The target is the RNA polymerase sigma-70 factor, ECF subfamily, from Balneolaceae.

Target sequence: MPDRYISQVLEGDKNAFRHIIRECQDGAFNLALSVLKDEHAAKDAVQRSFLKAYENLKSFKKESLFKTWFHRIVVNEAYQMMRKRGPEDRFKPDGLTNLTSDVNRTSKKINHDHKMFYINETLDRMKPDESLSLKLFYLDEYSINEMVEVTGWSTSKVKVTLHRARKSMKELMEGMFNLNPEELYS

Starting minibinder sequence: MSAFERWLRARRRAEGYDDDDLDDLSEDDRDIEAIIYGLNALWAERLARSDPRYYYDPEENRLRRRR

Modelled complex:
Amino acid sequence: MPDRYISQVLEGDKNAFRHIIRECQDGAFNLALSVLKDEHAAKDAVQRSFLKAYENLKSFKKESLFKTWFHRIVVNEAYQMMRKRGPEDRFKPDGLTNLTSDVNRTSKKINHDHKMFYINETLDRMKPDESLSLKLFYLDEYSINEMVEVTGWSTSKVKVTLHRARKSMKELMEGMFNLNPEELYS
Amino acid sequence: MSAFERWLRARRRAEGYDDDDLDDLSEDDRDIEAIIYGLNALWAERLARSDPRYYYDPEENRLRRRR
């Protein structure tokens, strides 16, 4: 229901903006985290994004959904913060390979908490563009054109990045964690 | 058709695949989509537990808002 609350805010009801925050904050956090790989930085990016959205709400022209317009702000904030932190540093600790030594690998199925751990570790090791593309396309269910709007990438960059992200996901899951893909969706 | 197969076809149609392309997807492509399918399910279930406005729809593998 963001469109109803948007009109209320524009008419002077500032308190209506808290409803926009409640509707959008979890999705925004997940997008920022896919880029920044750091929960504290992602929270900061989301807070800055809501401030920017509030300040620029009159500029929202409804040529797209509010969610798409807002997610562009989130993505821009996340990349801006990442650039200020210096060169991309996605190095993972060498000790990660020890995680599977504490689990009986002959066990038939990985439980829910183990699945979430491996998935989160995989996403954390992916390039920012790649993890972002997976979340936009699969979790948020954006079309290719909407991803162009959210990222500012060309259509071809969106498609190439999705292709690379899928391959990277499989390679990381199979090579690093020795998982069978079927076990994740049963 | 399984929930996974319906979801897979819907996502690839959103990327521009037609029915012939979908019928020709490799085993590797399907394995990758299975990983992502599981990621979506786990993420949506966790969000649904933390926010009573939402629930997980296993038939569509997506988060849905309660009315």
């Amino acid at each position: 229901m963001p469109d109803r609350y948007i009109s209320q805010v524009l008419e002077g009801d500032k308190n209506a903006f808290r409803h926009i925050i409640r509707e959008c904050q979890d999705g925004a956090f997940n997008l920022a985290l896919s880029v920044l790989k750091d929960e504290h930085a992602a929270k900061d990016a989301v807070q800055r994004s809501f401030l920017k959205a509030y300040e620029n709400l009159k500029s929202f022209k409804k040529e797209s959904l509010f969610k798409t317009w807002f997610h562009r702000i989130v993505v821009n904030e996340a990349y801006q913060m990442m650039r200020k932190r210096g060169p991309e540093d996605r190095f993972k600790p060498d000790g990660l390979t020890n995680l599977t030594s504490d689990v009986n690998r002959t066990s038939k199925k990985i439980n829910h908490d183990h699945k979430m751990f491996y998935i989160n570790e995989t996403l954390d090791r992916m390039k920012p563009d790649e993890s972002l593309s997976l979340k936009l396309f699969y979790l948020d269910e954006y079309s290719i054109n909407e991803m162009v709007e959210v990222t500012g990438w060309s259509t071809s960059k969106v498609k190439v990045t999705l292709h690379r992200a899928r391959k990277s996901m499989k390679e990381l899951m199979e090579g690093m964690f020795n998982l069978n893909p079927e076990e994740l969706y049963s | 058709m399984s929930a996974f197969e319906r979801w897979l076809r819907a996502r690839r149609r959103a990327e521009g695949y037609d029915d012939d392309d979908l019928d020709d997807l490799s085993e590797d492509d399907r394995d990758i989509e299975a990983i992502i399918y599981g990621l979506n399910a786990l993420w949506a279930e966790r969000l649904a537990r933390s926010d009573p406005r939402y629930y997980y729809d296993p038939e569509e593998n997506r988060l849905r808002r309660r009315r």

All structures and binding outcomes here are computational predictions, and none comes from an assay.

## Design 1: position 50

What does S50->E do to predicted binding?

Nothing notable; it holds steady. Neither serine nor glutamate makes a lasting contact with the target from this spot in the binder's third helix. Elsewhere, binder I36 gains contact with target R166, while binder W43 loses target N30 and binder Y54 loses its hydrogen bond to target E23. The starting design is kept.

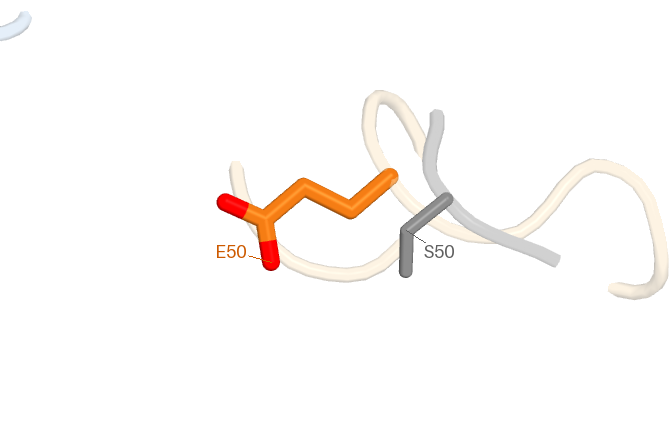
Close-up of S50->E, with the old side chain gray and the new one orange; target residues, blue in close-ups, are too distant to appear here. Here and below, any dashes link polar atoms that lie close in one sampled model; the text goes by what most predictions agree on, which may be fewer bonds.

## Design 2: position 15

What is the expected affinity change for the E15->A variant?

A decrease. E15, in the binder's first helix, forms a salt bridge with target R166. With alanine there, the binder cannot be placed reliably on the target, which suggests that the charge pair helps anchor this helix. E15 stays.

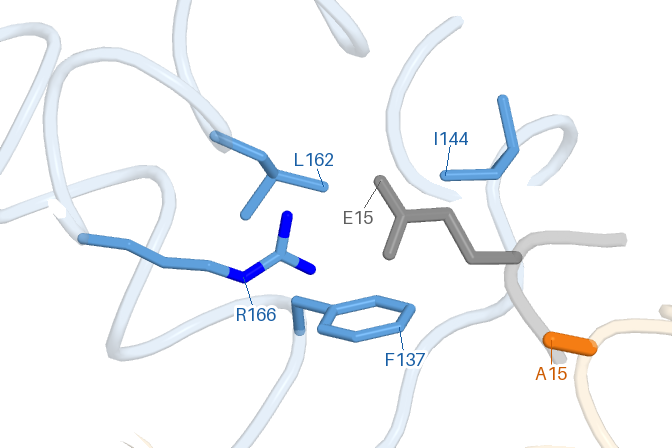
E15->A laid onto the earlier design's pose, with target F137, I144, L162 and R166.

## Design 3: position 46

Which direction does the modelled affinity for the target move with R46->Y?

Downward. R46, in the binder's third helix, only grazes target M116, whereas tyrosine rests against it. However, binder L42 loses contact with that methionine, binder R12 stops packing against target R166, and binder L39 replaces I35 against target M169. These rearrangements may cost more than the ring gains, and the mutation is dropped.

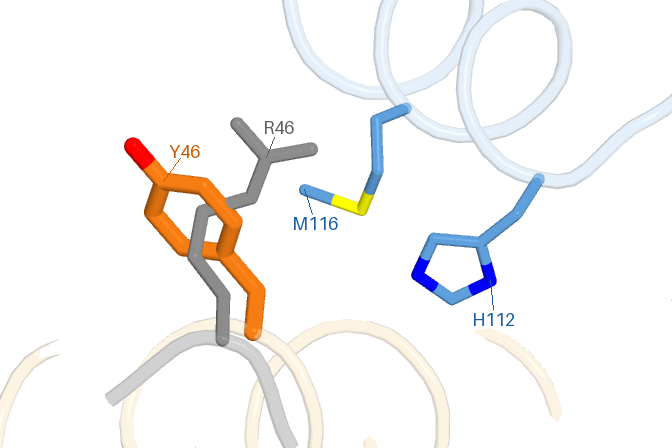
R46->Y with target H112 and M116.

## Design 4: position 12

Is binding to the target predicted to be worse or better with R12->E?

Far worse. R12, in the binder's first helix, lies against target R166 even though both are positive. Reversing the charge might seem to offer a salt bridge, but the glutamate variant has no dependable bound arrangement. Neighboring like charges are not necessarily a flaw, and R12 is retained.

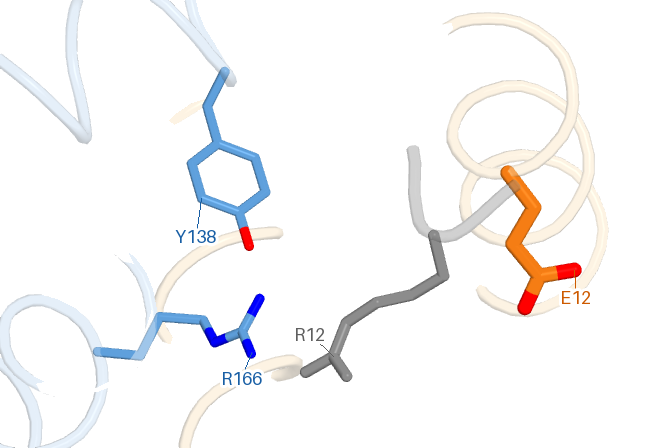
R12->E with target Y138 and R166.

## Design 5: position 12 again

What happens to computed binding in the R12->W variant?

It likely goes down sharply. An aromatic ring could in principle stack against target R166, yet tryptophan also leaves the binder's placement uncertain. Since both an acid and a large aromatic fare badly, arginine's long, flexible, positive side chain may be specifically suited here. The starting design remains the best design so far.

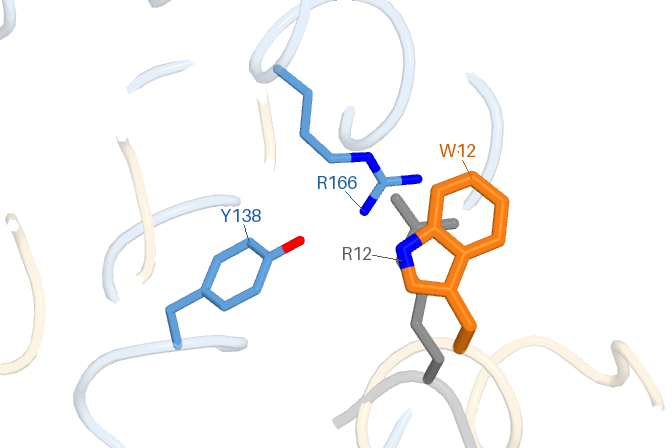
R12->W with target Y138 and R166.

## Design 6: position 40

Would N40->K be expected to compromise the binder's hold on the target?

No; the hold is predicted to tighten greatly. N40, in the binder's third helix, hydrogen-bonds to the backbone of target Y138 and touches target L139. Lysine gives up that bond, keeps the leucine contact and forms a salt bridge with target E141.

The new charge pair probably drives the gain, even though binder E33 loses its salt bridge to target R166 and binder W43 loses contact with target N30. N40->K is carried forward.

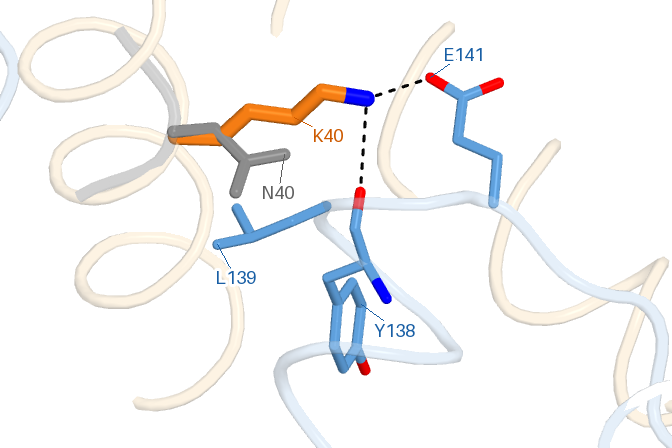
N40->K with target Y138, L139 and E141.

## Design 7: position 34

What does A34->E do to modelled binding?

Little; it stays level with the best design so far. A34, in the binder's third helix, sits against target Y185, while glutamate finds no regular partner. The small alanine contact appears dispensable, but the mutation offers no advantage and is not kept.

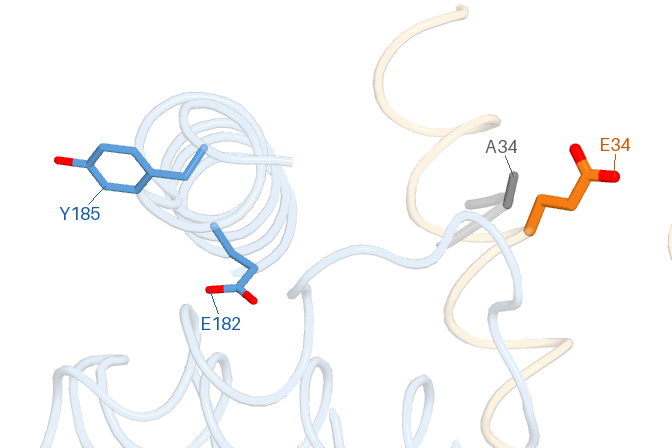
A34->E with target E182 and Y185.

## Design 8: position 26

What is the expected affinity change for the S26->P variant?

None to speak of. S26 lies in a binder loop, where neither it nor proline consistently touches the target. Proline can stiffen a loop, but any such effect brings no evident benefit here, so serine stays.

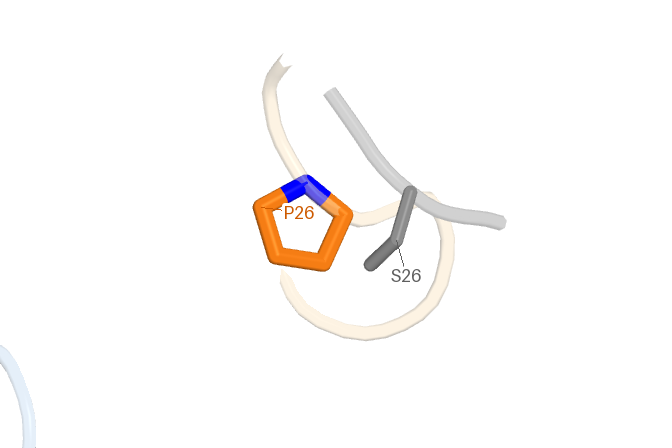
S26->P, with no target residue near enough to be drawn.

## Design 9: position 53

Which direction does predicted affinity move with R53->N?

Downward. From a binder loop, R53 forms a salt bridge with target E23. It also lies along target R22, despite their like charges, and hydrogen-bonds to that residue's backbone. Asparagine keeps none of this, and binder Y54 loses its hydrogen bond to target E23. Arginine's reach and charge probably both matter, and it is retained.

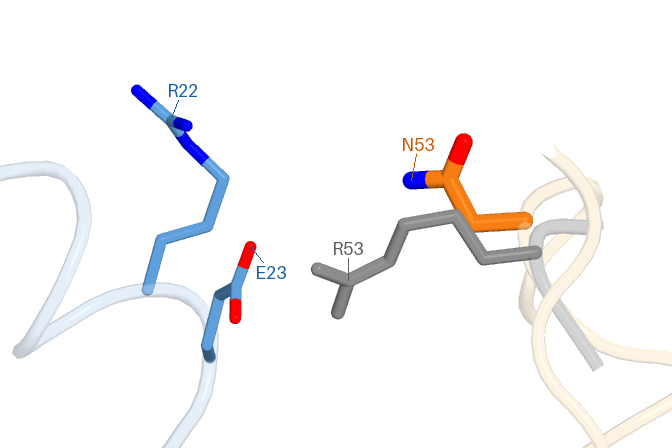
R53->N with target R22 and E23.

## Design 10: position 43

Is computed binding worse or better with W43->Y?

Better. In the best design so far, W43 of the binder's third helix touches target L139. Tyrosine keeps that contact and also meets target M116. The smaller side chain may fit more comfortably among these nonpolar residues. W43->Y is carried forward alongside N40->K.

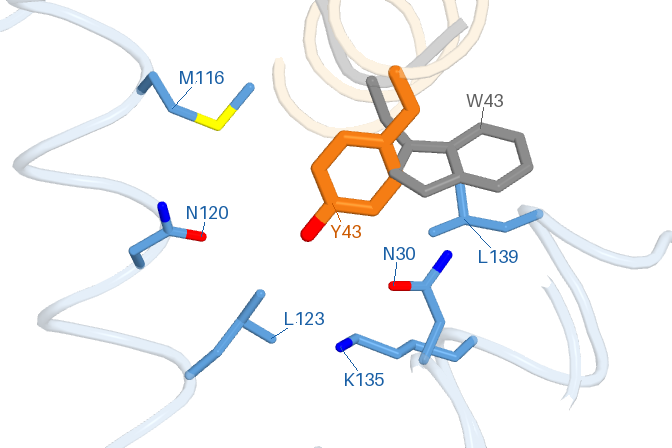
W43->Y with target residues including M116, N120 and L139.

## Design 11: position 62

What is predicted to happen to binding in the R62->Y variant?

It likely goes down. R62, in the binder's second strand, forms a salt bridge with target E141, whereas tyrosine has no stable partner and the binder shifts on the target. Binder E33 lets go of target Y138, and binder I32 of target M169. New contacts from binder W7 to target E141 and from binder D31 to target K170 and P181 apparently do not compensate. R62 stays.

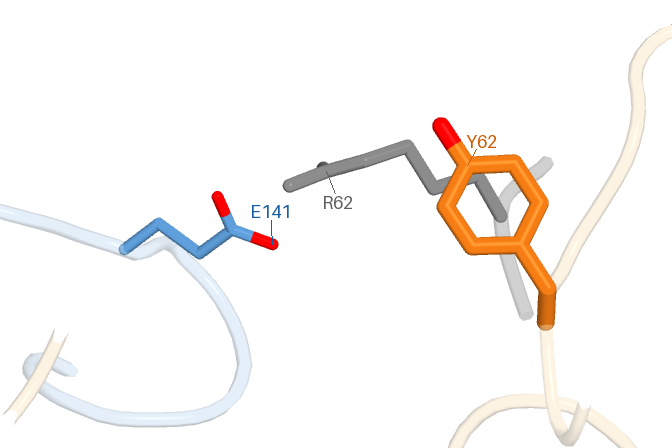
R62->Y with target E141.

## Design 12: position 40 again

Would K40->D be expected to compromise the binder's hold on the target?

Yes, the predicted loss is severe. Binder K40 touches target L139 and pairs with target E141, but with aspartate no convincing bound position emerges. A short acid cannot make that salt bridge and may repel the glutamate. This reading fits the whole series, in which positive lysine is favored over both neutral asparagine and negative aspartate. K40 is kept.

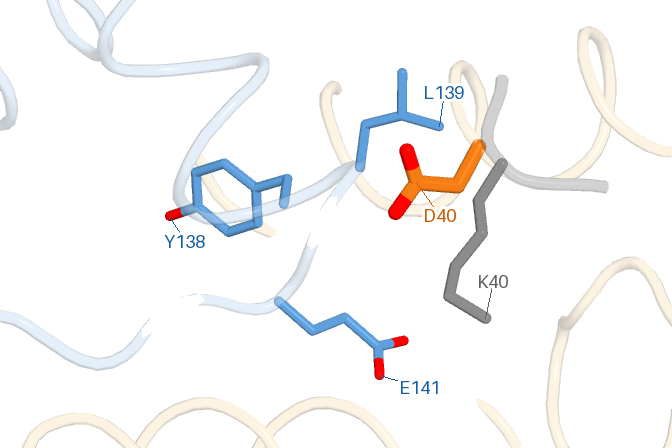
K40->D with target Y138, L139 and E141.

## Design 13: position 65

What does R65->L do to predicted binding?

Nothing notable. R65, in the binder's second strand, forms a salt bridge with target E23, and leucine makes no lasting contact in its place. This bridge seems expendable, perhaps because binder R53 pairs with the same glutamate. The mutation is not adopted.

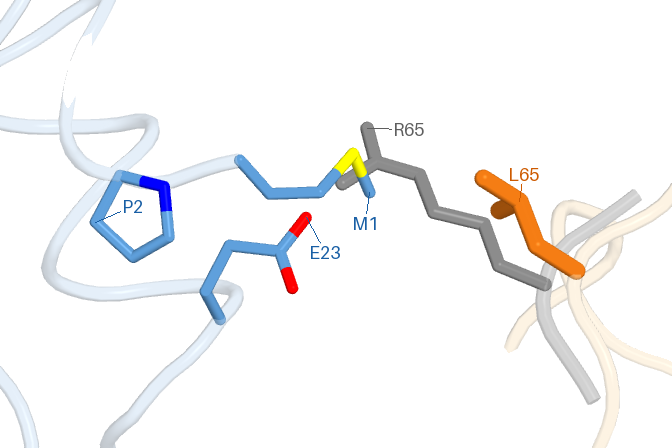
R65->L with target M1, P2 and E23.

## Design 14: position 36

What is the expected affinity change for the I36->W variant?

Essentially none. I36, in the binder's third helix, nestles against target L134, Y138 and M169. Tryptophan keeps these and extends to target L123, K135 and L139, while binder K40 adds packing against target E141. The contacts do not explain why the broader footprint brings no gain. I36 stays.

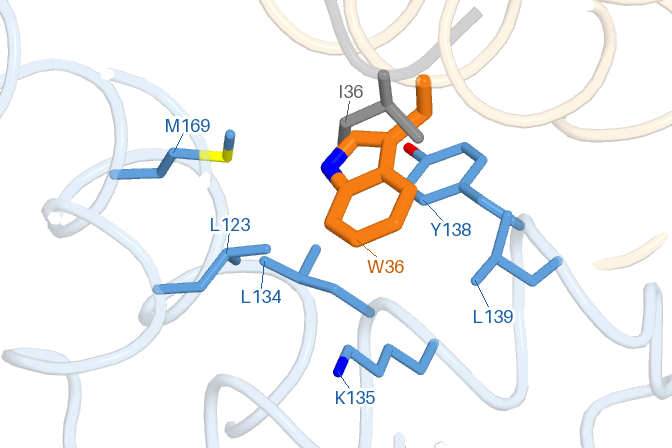
I36->W with target L123, L134, K135, Y138, L139 and M169.

## Design 15: position 43 again

Which direction does modelled affinity move with Y43->T?

Nowhere; it stays about level. Binder Y43 rests against target M116 and L139, while threonine merely brushes the methionine. Meanwhile, binder E33 meets target R166, and binder K40 gains packing against target E141 and a hydrogen bond to the backbone of target L139.

These gains may offset the loss, or tyrosine's earlier advantage may have come mostly from shedding tryptophan's bulk. Y43 is retained.

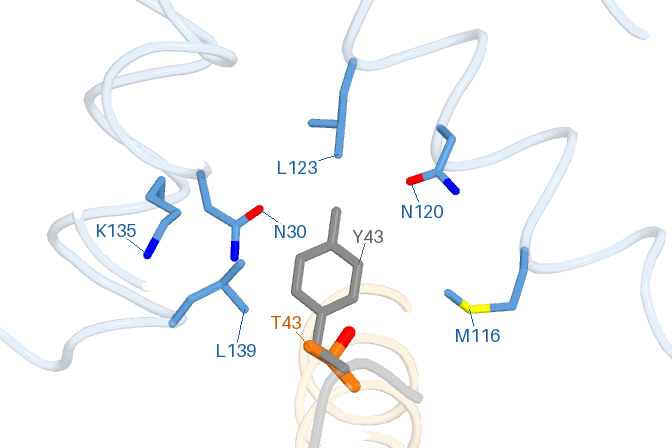
Y43->T with target residues including M116, N120 and L139.

## Design 16: positions 31, 35, 38 and 47

Is binding predicted to be worse or better with D31->S/I35->V/G38->L/L47->R?

Better. All four mutations lie in the binder's third helix. Binder D31 only skims target K170, whereas serine sits against target P181. Valine at 35 keeps isoleucine's contact with target I119 and adds target M173, P181 and Y185. Binder G38 has no steady partner, but leucine reaches target K115, L184 and Y185. At 47, arginine turns leucine's glancing contact with target D26 into a salt bridge.

Binder L42 also gains target K115, and binder Y43 hydrogen-bonds to target N120. Fuller nonpolar packing and the new charge pair may both help, though no single mutation can be credited. All four are carried forward.

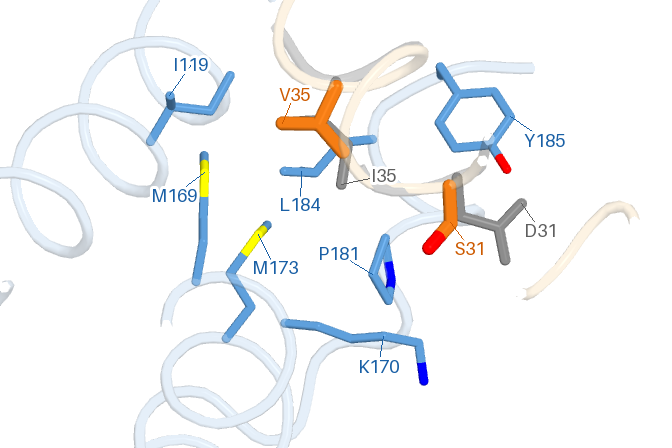
I35->V and D31->S with target residues including I119, K170, M173, P181 and Y185.

## Design 17: positions 28, 36, 38 and 43

What happens to computed binding in the D28->Y/I36->V/L38->F/Y43->M variant?

It likely goes down. These mutations also sit in the binder's third helix. Tyrosine at 28 trades a salt bridge with target K170 for packing and hydrogen bonds with target K170 and E174. Valine at 36 keeps target Y138 but loses target L134 and M169. Phenylalanine at 38 stays on target K115 but exchanges target L184 and Y185 for H112 and I119. Methionine at 43 keeps target L139 but loses target M116 and the hydrogen bond to target N120.

Elsewhere, binder L39 gains target M116, while binder V35 loses target Y185 and binder L42 loses target K115. The losses may outweigh the gains, but their individual effects cannot be separated. The set is dropped.

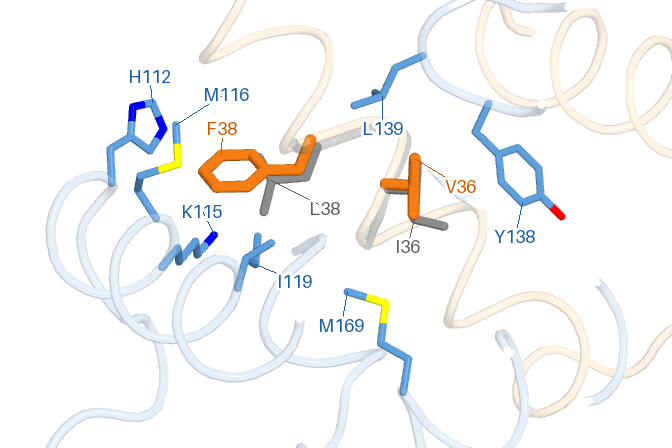
L38->F and I36->V with target residues including H112, K115, I119, Y138 and M169.

## The best design overall

Design 16 is the best overall, with predicted binding far better than that of the starting design. It carries D31->S/I35->V/G38->L/N40->K/W43->Y/L47->R.

Final sequence: MSAFERWLRARRRAEGYDDDDLDDLSEDDRSIEAVIYLLKALYAERRARSDPRYYYDPEENRLRRRR

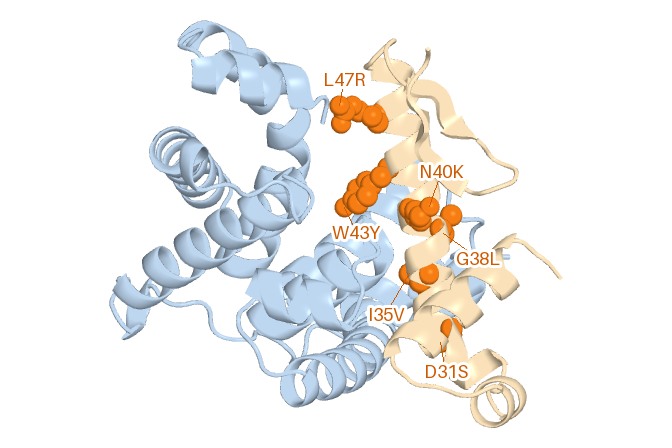
The whole final complex, with the target pale blue, the binder pale orange and the side chains that differ from the start as orange spheres.

## What this target wants from a binder

The predictions favor long, positive side chains facing the target's acidic residues. Binder K40 and R62 pair with target E141, and binder R53 with target E23. Binder R47 likewise pairs with target D26, though it is tested only in combination. Around target R166, the favored binder residues are glutamate at 15 and, despite the like charge, arginine at 12.

Along the binder's third helix, the predictions favor a largely nonpolar face. Binder I32, V35, I36, L38, L39 and L42 cover a target surface that includes M116, I119, L134, M169, M173 and Y185. At binder position 43, tyrosine is preferred to tryptophan, and threonine does about as well as tyrosine. Binder positions 26, 34, 50 and 65 tolerate the mutations tried.

The predictions argue most strongly against an acid at binder position 40 and against glutamate or tryptophan at 12. They also disfavor removing the charge at 15, 53 or 62. Added aromatic bulk is no shortcut: tyrosine at 46 lowers predicted affinity, and tryptophan at 36 touches more of the target without raising it.